# Designing a minibinder against a bacterial glyoxalase-like protein

The target is a bacterial glyoxalase/bleomycin resistance-like N-terminal domain-containing protein.

Target sequence: MSKQLFINLPVADLPRSIAFFTALGFTLNPEFTSDAGAGFVISDAISLMLTTHAKFREFTPKDICDTSKAVEVLLSIGCESREEVDSLVGKALAAGGTTYDEPEDFGFMYTHSFVDPDGHGWGVLHISATPAQ

Starting binder sequence: NPLYDQLNAVFDGFQKGQLTVDQFEAQFNDVNDKMIAQAKDALARSTSKKERRRLKRLIFVLMVLAAMVQEIVAAQRAKEAAQ

Predicted complex (target, then binder):
């Protein structure tokens, strides 16, 4: 049995974050959605859990990172094409996200990034060297 | 940067079926490790805030690339073993 990954991120404004990740095209899972959190399907084995600060503090004795001053995690999404990279980042920017940089094309890899409304960084990349079947 | 050209050649050779999966993995790791080492050395000497940010991002991206190549190699090996 393969492992499941649940990425839990604290969010300051749950409705705002739900709107943001919905605009990116991810599917909200209503079974994980409440006034304290929301679950999004990233892929078959990967879920993103958005949790209010109040609820998130119940999970840990440590402070929630102030993302205006520090970075707690960088996440990356692998895409099937250059076009998918541009589309995902474009949707993020249109939905109120930001980016640190212009896209970079290395030939073998195309990469960009966005920052979500809570200041979490997301890399988005495509590797063009998958061999033909 | 000549290491970029080398890495592109490794990917191109694999894409075209000119390298075995083992040759691809070995050649990729060799060049990618050199790129990471070069970036780390430049970071250690740099005093520019902008250049330091760029170098840190490059190192991170090259580490992610290495992880993704391991997945590509594992998938290719599994496919070859099934044949």
């Amino acid at each position: 049995m393969s492992k499941q990954l649940f990425i839990n991120l604290p969010v300051a404004d749950l409705p705002r974050s739900i709107a943001f990740f919905t605009a990116l095209g991810f599917t909200l899972n209503p079974e994980f959605t409440s006034d304290a959190g929301a679950g999004f399907v990233i892929s078959d084995a990967i879920s993103l859990m958005l949790t209010t600060h109040a609820k998130f503090r119940e999970f840990t004795p440590k402070d929630i990172c102030d993302t205006s001053k520090a970075v707690e995690v960088l996440l990356s999404i692998g895409c099937e094409s250059r076009e998918e990279v541009d589309s995902l980042v474009g949707k993020a920017l249109a939905a109120g996200g930001t980016t640190y940089d212009e896209p970079e094309d290395f030939g073998f890899m195309y990469t960009h990034s966005f920052v979500d409304p809570d200041g979490h960084g997301w890399g988005v990349l495509h590797i063009s060297a998958t061999p033909a079947q | 940067n000549p290491l970029y050209d080398q890495l592109n050649a490794v990917f191109d050779g694999f894409q075209k079926g000119q390298l075995t999966v083992d040759q691809f993995e070995a050649q990729f790791n060799d060049v990618n490790d050199k790129m990471i080492a070069q970036a780390k050395d430049a970071l250690a000497r740099s005093t520019s805030k902008k250049e330091r940010r760029r170098l840190k991002r490059l190192i991170f991206v090259l580490m992610v690339l290495a992880a993704m190549v391991q997945e590509i190699v594992a998938a290719q090996r599994a496919k070859e073993a099934a044949q």

All structures and binding effects here are model predictions, and experiments might show something different.

## The binder's first and third helices

Is Lys79Thr, in the binder's third helix, predicted to improve on the starting design, which has no reliable placement on the target to read contacts from? No, the two are roughly equal. Thr79 makes no lasting contact with the target, which may be why it matters so little. The starting design remains the parent sequence, the one on which the next trial builds.

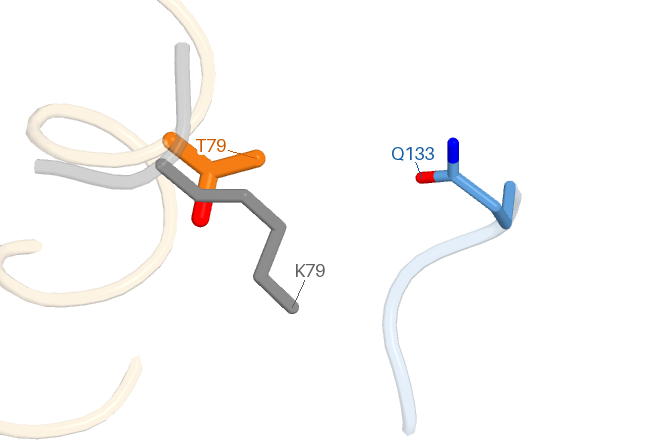
Lys79Thr with target Gln133, showing the old side chain in gray, the new one in orange and the target in blue. Here and below, any dashes link polar atoms that lie close in one sampled model; only those that persist from model to model count as bonds in the text.

Binder Leu7 and Phe11, in the first helix, likewise have no contacts we can trust. Is Leu7Asn/Phe11Asp good or bad for predicted binding? Neither. The variant's placement is also uncertain, so contacts cannot explain the result.

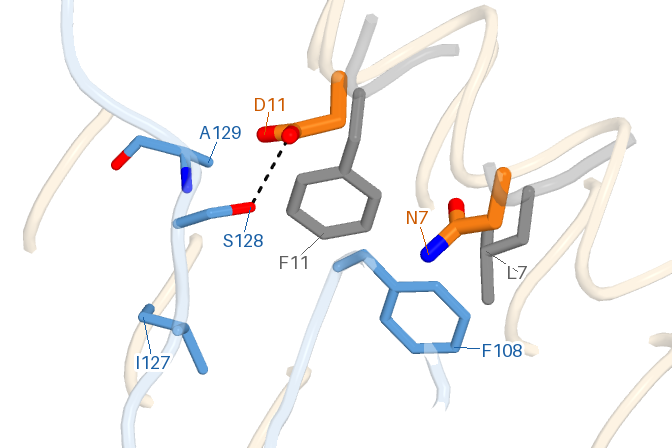
Leu7Asn/Phe11Asp with target Phe108, Ile127, Ser128 and Ala129.

Is the binder improved by Leu7Met, a different substitution of that same leucine? It appears so, by a large predicted margin, and this becomes the parent sequence. The binder now has a defined placement, with Met7 against target Phe108. Methionine is hydrophobic like leucine but longer and more flexible, which may let it settle against the aromatic ring.

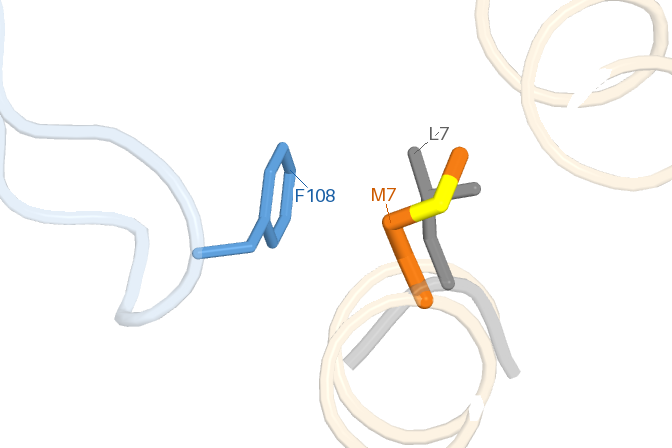
Leu7Met with target Phe108.

## The target's C-terminal tail

Binder Gln15 rests against target Ser128 and Ala129 and hydrogen-bonds to the backbone of Thr130, while binder Arg54 forms a salt bridge with target Glu104. What does Gln15His/Arg54Pro do to the modelled strength of the complex? It weakens it.

His15 keeps the backbone bond but not the packing, and Pro54 has no stable partner. Binder Gln76 and Lys79 also lose their hydrogen bonds to target Ala132. Proline removes a charge and tends to disrupt helices, but either substitution could be responsible.

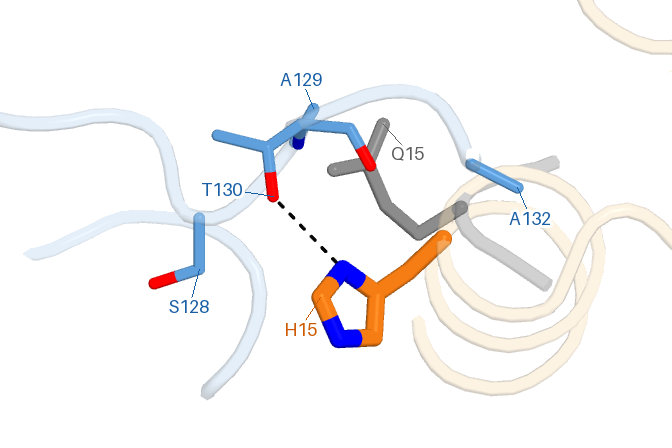
Gln15His with target Ser128, Ala129, Thr130 and Ala132.

Next to Gln15, binder Phe14 only grazes target Ala129 and Thr130. True or false: Phe14Trp/Gln15Asn raises predicted affinity? True, and both substitutions join the parent sequence.

Trp14 hydrogen-bonds to the backbone of target Thr130, while Asn15 bonds to the backbones of target Ser128 and Thr130 and to the Thr130 side chain. An exposed tail offers free backbone groups, and pairing them plausibly outweighs the loss of binder Arg54's salt bridge in this model. The trial cannot divide the credit between the substitutions.

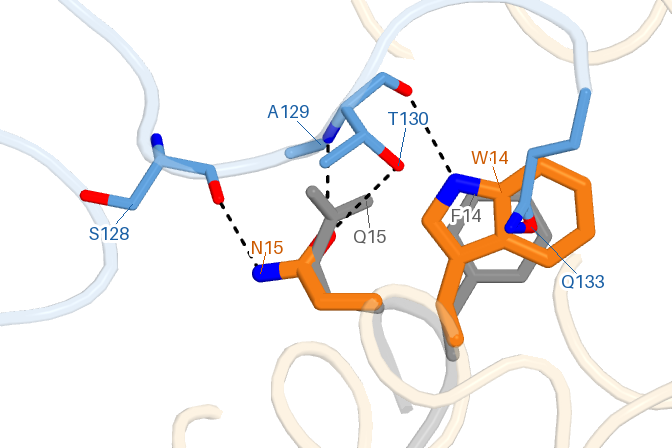
Phe14Trp/Gln15Asn with target Ser128, Ala129, Thr130 and Gln133.

## The third helix across the target's strands and loops

Binder Arg57 lies against target Tyr100 and forms a salt bridge with Asp101, whereas binder Ala78 has no regular partner. Is the Arg57Lys/Ala78Glu variant predicted to bind more tightly than the parent sequence? No, more weakly. Lys57 keeps the salt bridge but leaves Tyr100, and Glu78 stays clear of the target. The lost packing or the added negative charge might contribute, but the contacts do not settle the cause.

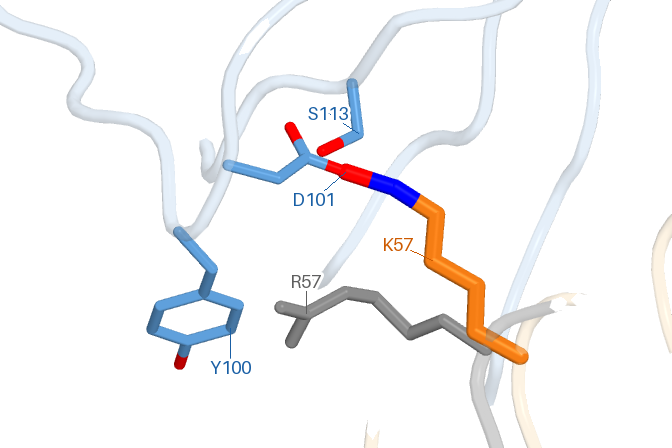
Arg57Lys with target Tyr100, Asp101 and Ser113.

Binder Val64 sits against Leu125 on a target strand. Is Val64Ala expected to be an improvement? No, it is a step backward. Ala64 hardly reaches Leu125, suggesting that this spot needs more hydrophobic bulk than a methyl group provides.

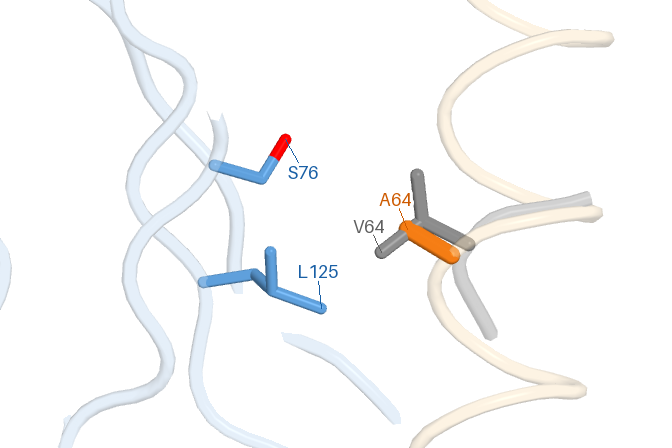
Val64Ala with target Ser76 and Leu125.

Binder Phe60 contacts target Leu74, and binder Leu65 nestles among target Phe108, Met109 and Ile127. Is Phe60Leu/Leu65Met good or bad for binding? Good, according to the prediction, and both are carried forward.

Leu60 and Met65 keep the same partners, so the pair may simply fit this hydrophobic surface better. Elsewhere, binder Arg53 now meets target Tyr100 and binder Arg54 regains its salt bridge with target Glu104, which hints at a small adjustment in how the helix sits.

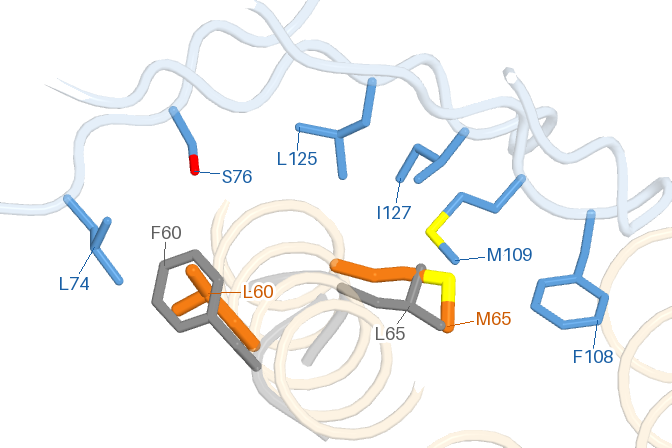
Phe60Leu/Leu65Met with target Leu74, Ser76, Phe108, Met109, Leu125 and Ile127.

Binder Leu62 just brushes target Met109. Does Leu62Ile improve the binder? It appears not, as predicted binding stays about level and the parent sequence is kept. Despite some new contacts elsewhere, Ile62 touches Met109 just as lightly, so the branching of this side chain probably matters little.

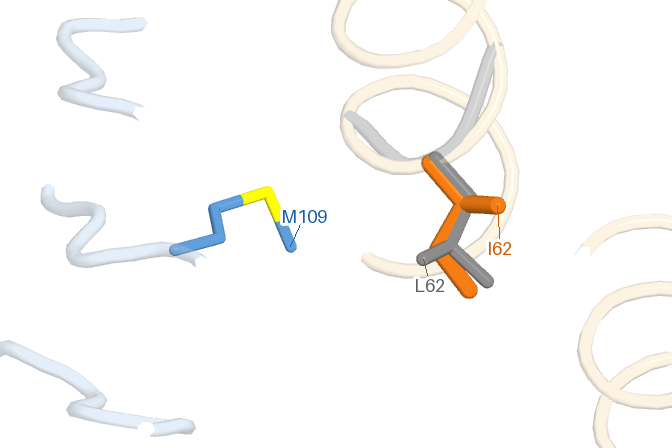
Leu62Ile with target Met109.

Binder Arg54 pairs with target Glu104, and binder Met68 covers target Leu125 and Ile127. What does Arg54Leu/Met68Phe do to the computed strength of the complex? It weakens it.

Leu54 cannot form a salt bridge and only skims target Asp101. Phe68 keeps methionine's partners and adds target Gly78, but binder Leu60 comes away from target Leu74. The missing charge pair, a rigid ring shifting the helix, or both could explain the decline.

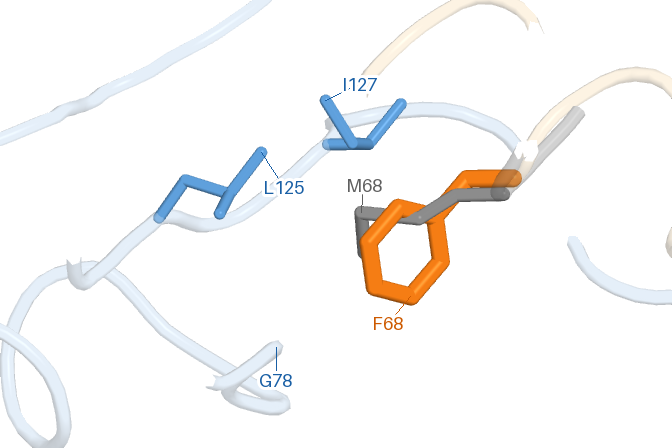
Met68Phe, made alongside Arg54Leu, with target Gly78, Leu125 and Ile127.

Starting from those same parent contacts, is it true that Arg54Val/Met68Phe boosts affinity? No, predicted affinity goes down. Val54 finds no lasting partner, and Phe68 packs only against target Ile127. Both this trial and the previous one remove Arg54 and introduce Phe68, so they cannot tell us which change does the harm.

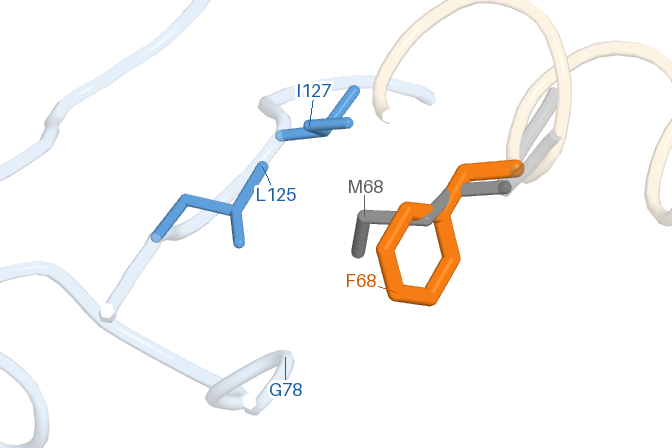
Met68Phe, made alongside Arg54Val, with target Gly78, Leu125 and Ile127.

## The first helix between the target's aromatic loop and tail

Binder Phe11 spans target Phe108, Ser128 and Ala129. Does the Phe11Asn variant bind more tightly in the model? No, binding is essentially unchanged, and Phe11 stays. Asn11 hydrogen-bonds to target Ser128, and binder Asn15 gains packing against target Thr130. These contacts may compensate for the missing ring.

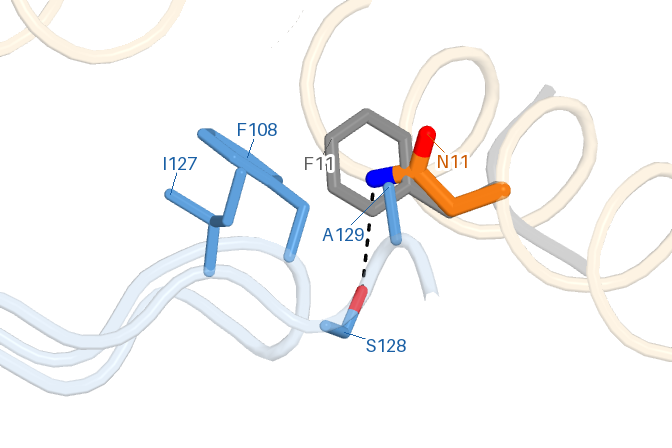
Phe11Asn with target Phe108, Ile127, Ser128 and Ala129.

Binder Tyr4 leans on target Phe106 and Phe108, sharing the latter with binder Phe11. Is Tyr4Arg/Phe11Leu predicted to improve on the parent sequence? No, it is a large step backward.

Arg4 keeps only target Phe106, while Leu11 holds target Phe108 and Ala129. The third helix loses contacts too, at binder Arg53 and Val64. Since position 11 tolerates asparagine, suspicion falls on removing Tyr4 from the aromatic cluster. However, leucine cannot make asparagine's hydrogen bond and may share the blame.

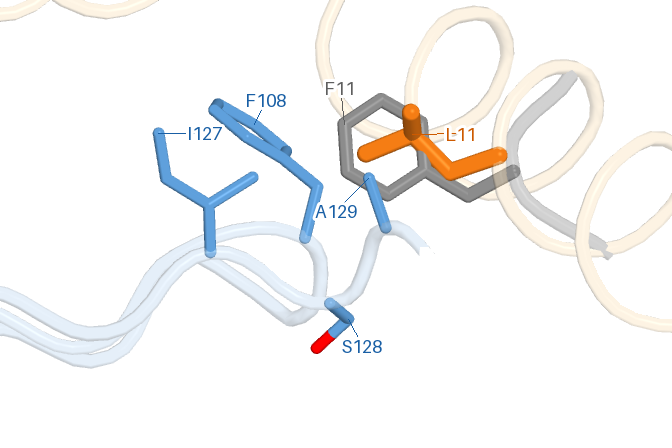
Phe11Leu with target Phe108, Ile127, Ser128 and Ala129.

Binder Asn15 hydrogen-bonds to target Ser128 and Thr130. Is Asn15His good or bad for predicted binding? Bad. His15 packs against Thr130 and bonds to its side chain, but the bonds to the target backbone disappear. A compact amide probably matches that backbone better than an imidazole ring does.

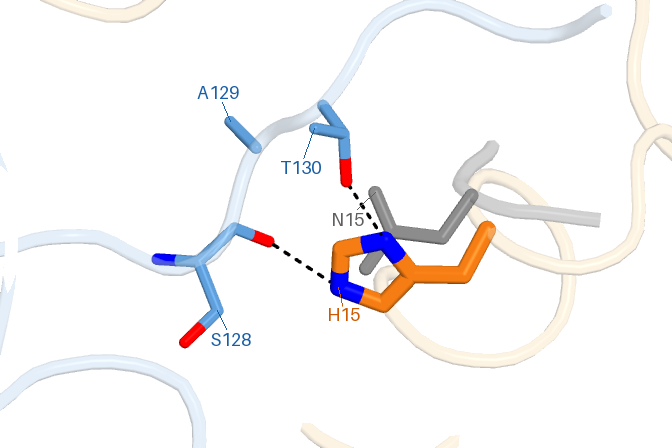
Asn15His with target Ser128, Ala129 and Thr130.

Binder Trp14 rests on target Ala129 and bonds to the Thr130 backbone, while binder Ala75 lightly touches target Ala132. Is the binder improved by Trp14Ser/Ala75Tyr? It appears not, because predicted binding worsens. Neither new residue keeps a consistent contact with the target. Serine is likely too short to reach the tail, though a cost from Tyr75 cannot be excluded.

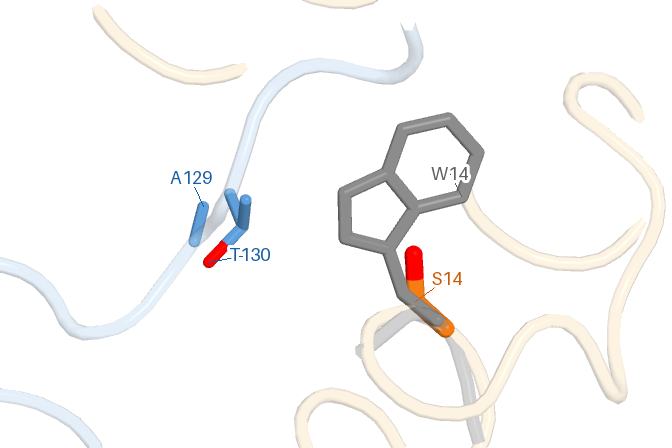
Trp14Ser with target Ala129 and Thr130.

## Around the target's Thr111 strand

Binder Val61 packs against target Met109. What does Val61Asp do to the modelled strength of the complex? It strengthens it, and Asp61 enters the parent sequence.

Asp61 keeps the Met109 contact while adding packing and a hydrogen bond with target Thr111. Threonine's hydroxyl offers a partner that valine cannot use, which probably explains why a polar residue suits this partly hydrophobic site. The gain comes even though binder Arg57 loses its salt bridge with target Asp101.

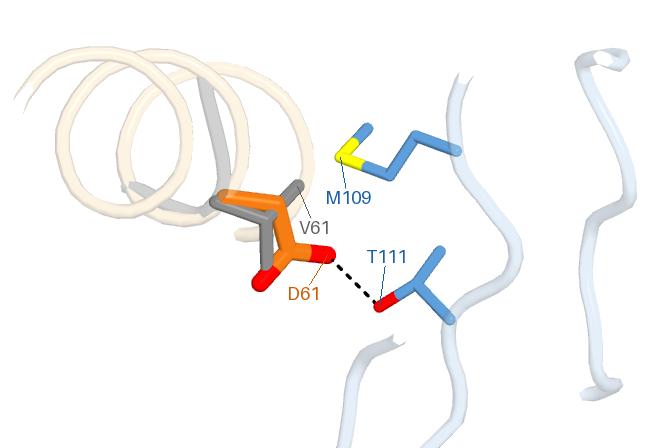
Val61Asp with target Met109 and Thr111.

Binder Arg57 now makes only glancing contact with target Asp101, Ser113, Trp122 and Gly123. True or false: Arg57Leu boosts predicted affinity? False, it stays level, and arginine is kept. Leu57 settles against target Tyr100, while binder Asn15 and Arg54 each lose some packing. These changes may cancel out, and a charge at position 57 seems dispensable in this parent sequence.

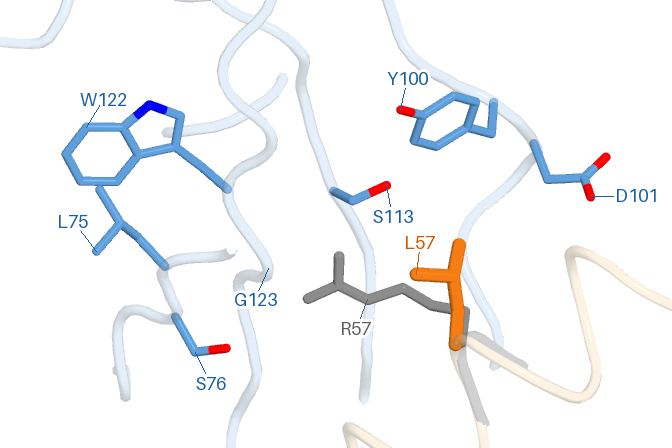
Arg57Leu with target residues including Tyr100, Asp101, Ser113, Trp122 and Gly123.

Binder Asp61 engages target Met109 and Thr111, while binder Leu62 sits at the edge of target Phe108 and Met109. Is the Asp61Leu/Leu62Trp variant expected to bind more tightly than the parent sequence? No, more weakly.

Trp62 spreads across target Phe106, Phe108 and Met109, but Leu61 keeps only Met109, and binder Arg53, Arg54 and Leu60 lose packing. The missing Thr111 hydrogen bond, or displacement of the helix by the large ring, may cost more than the added surface returns.

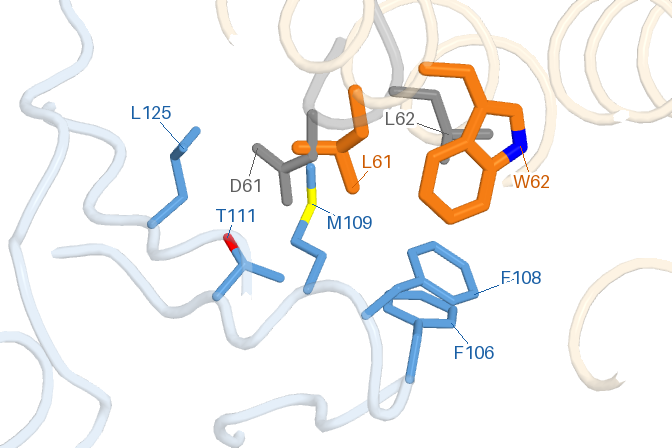
Asp61Leu/Leu62Trp with target Phe106, Phe108, Met109, Thr111 and Leu125.

## The whole interface

The best design of the series is the one produced by the Val61Asp trial. It carries Leu7Met/Phe14Trp/Gln15Asn/Phe60Leu/Val61Asp/Leu65Met, has a confidently modelled interface, and is predicted to bind far better than the starting design.

Its sequence is: NPLYDQMNAVFDGWNKGQLTVDQFEAQFNDVNDKMIAQAKDALARSTSKKERRRLKRLILDLMVMAAMVQEIVAAQRAKEAAQ

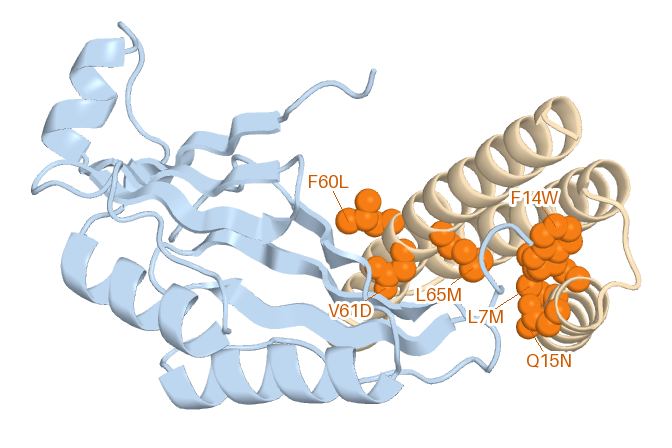
The final complex, with the target in pale blue, the binder in pale orange and the side chains that differ from the start as orange spheres.

The predictions favor hydrophobic cover for the target's aromatic loop. Binder Tyr4, Met7, Phe11, Met35 and Met65 surround target Phe108, binder Tyr4 and Leu58 meet target Phe106, and binder Asn8 hydrogen-bonds to the loop's backbone. Flexible methionine at position 7 has the clearest individual support.

Along the target's tail, they favor side chains that can hydrogen-bond to backbone: the large Trp14 and compact Asn15, with binder Gln76 and Lys79 reaching the very end. Across the target's strands and nearby Leu74, they favor medium-sized hydrophobic residues at binder positions 60, 64, 65 and 68, plus aspartate at 61 to pair with target Thr111. Binder positions 11, 57 and 62 each tolerate a substitution.

The predictions argue against shrinking binder Val64 to alanine or putting histidine at 15. With less certainty, because these substitutions come in pairs, they also argue against removing Tyr4, Trp14 or the salt-bridging Arg54, and against bulky rings at 62 or 68. In these models, the target prefers side chains that fit its hydrophobic patches while leaving its polar groups with partners.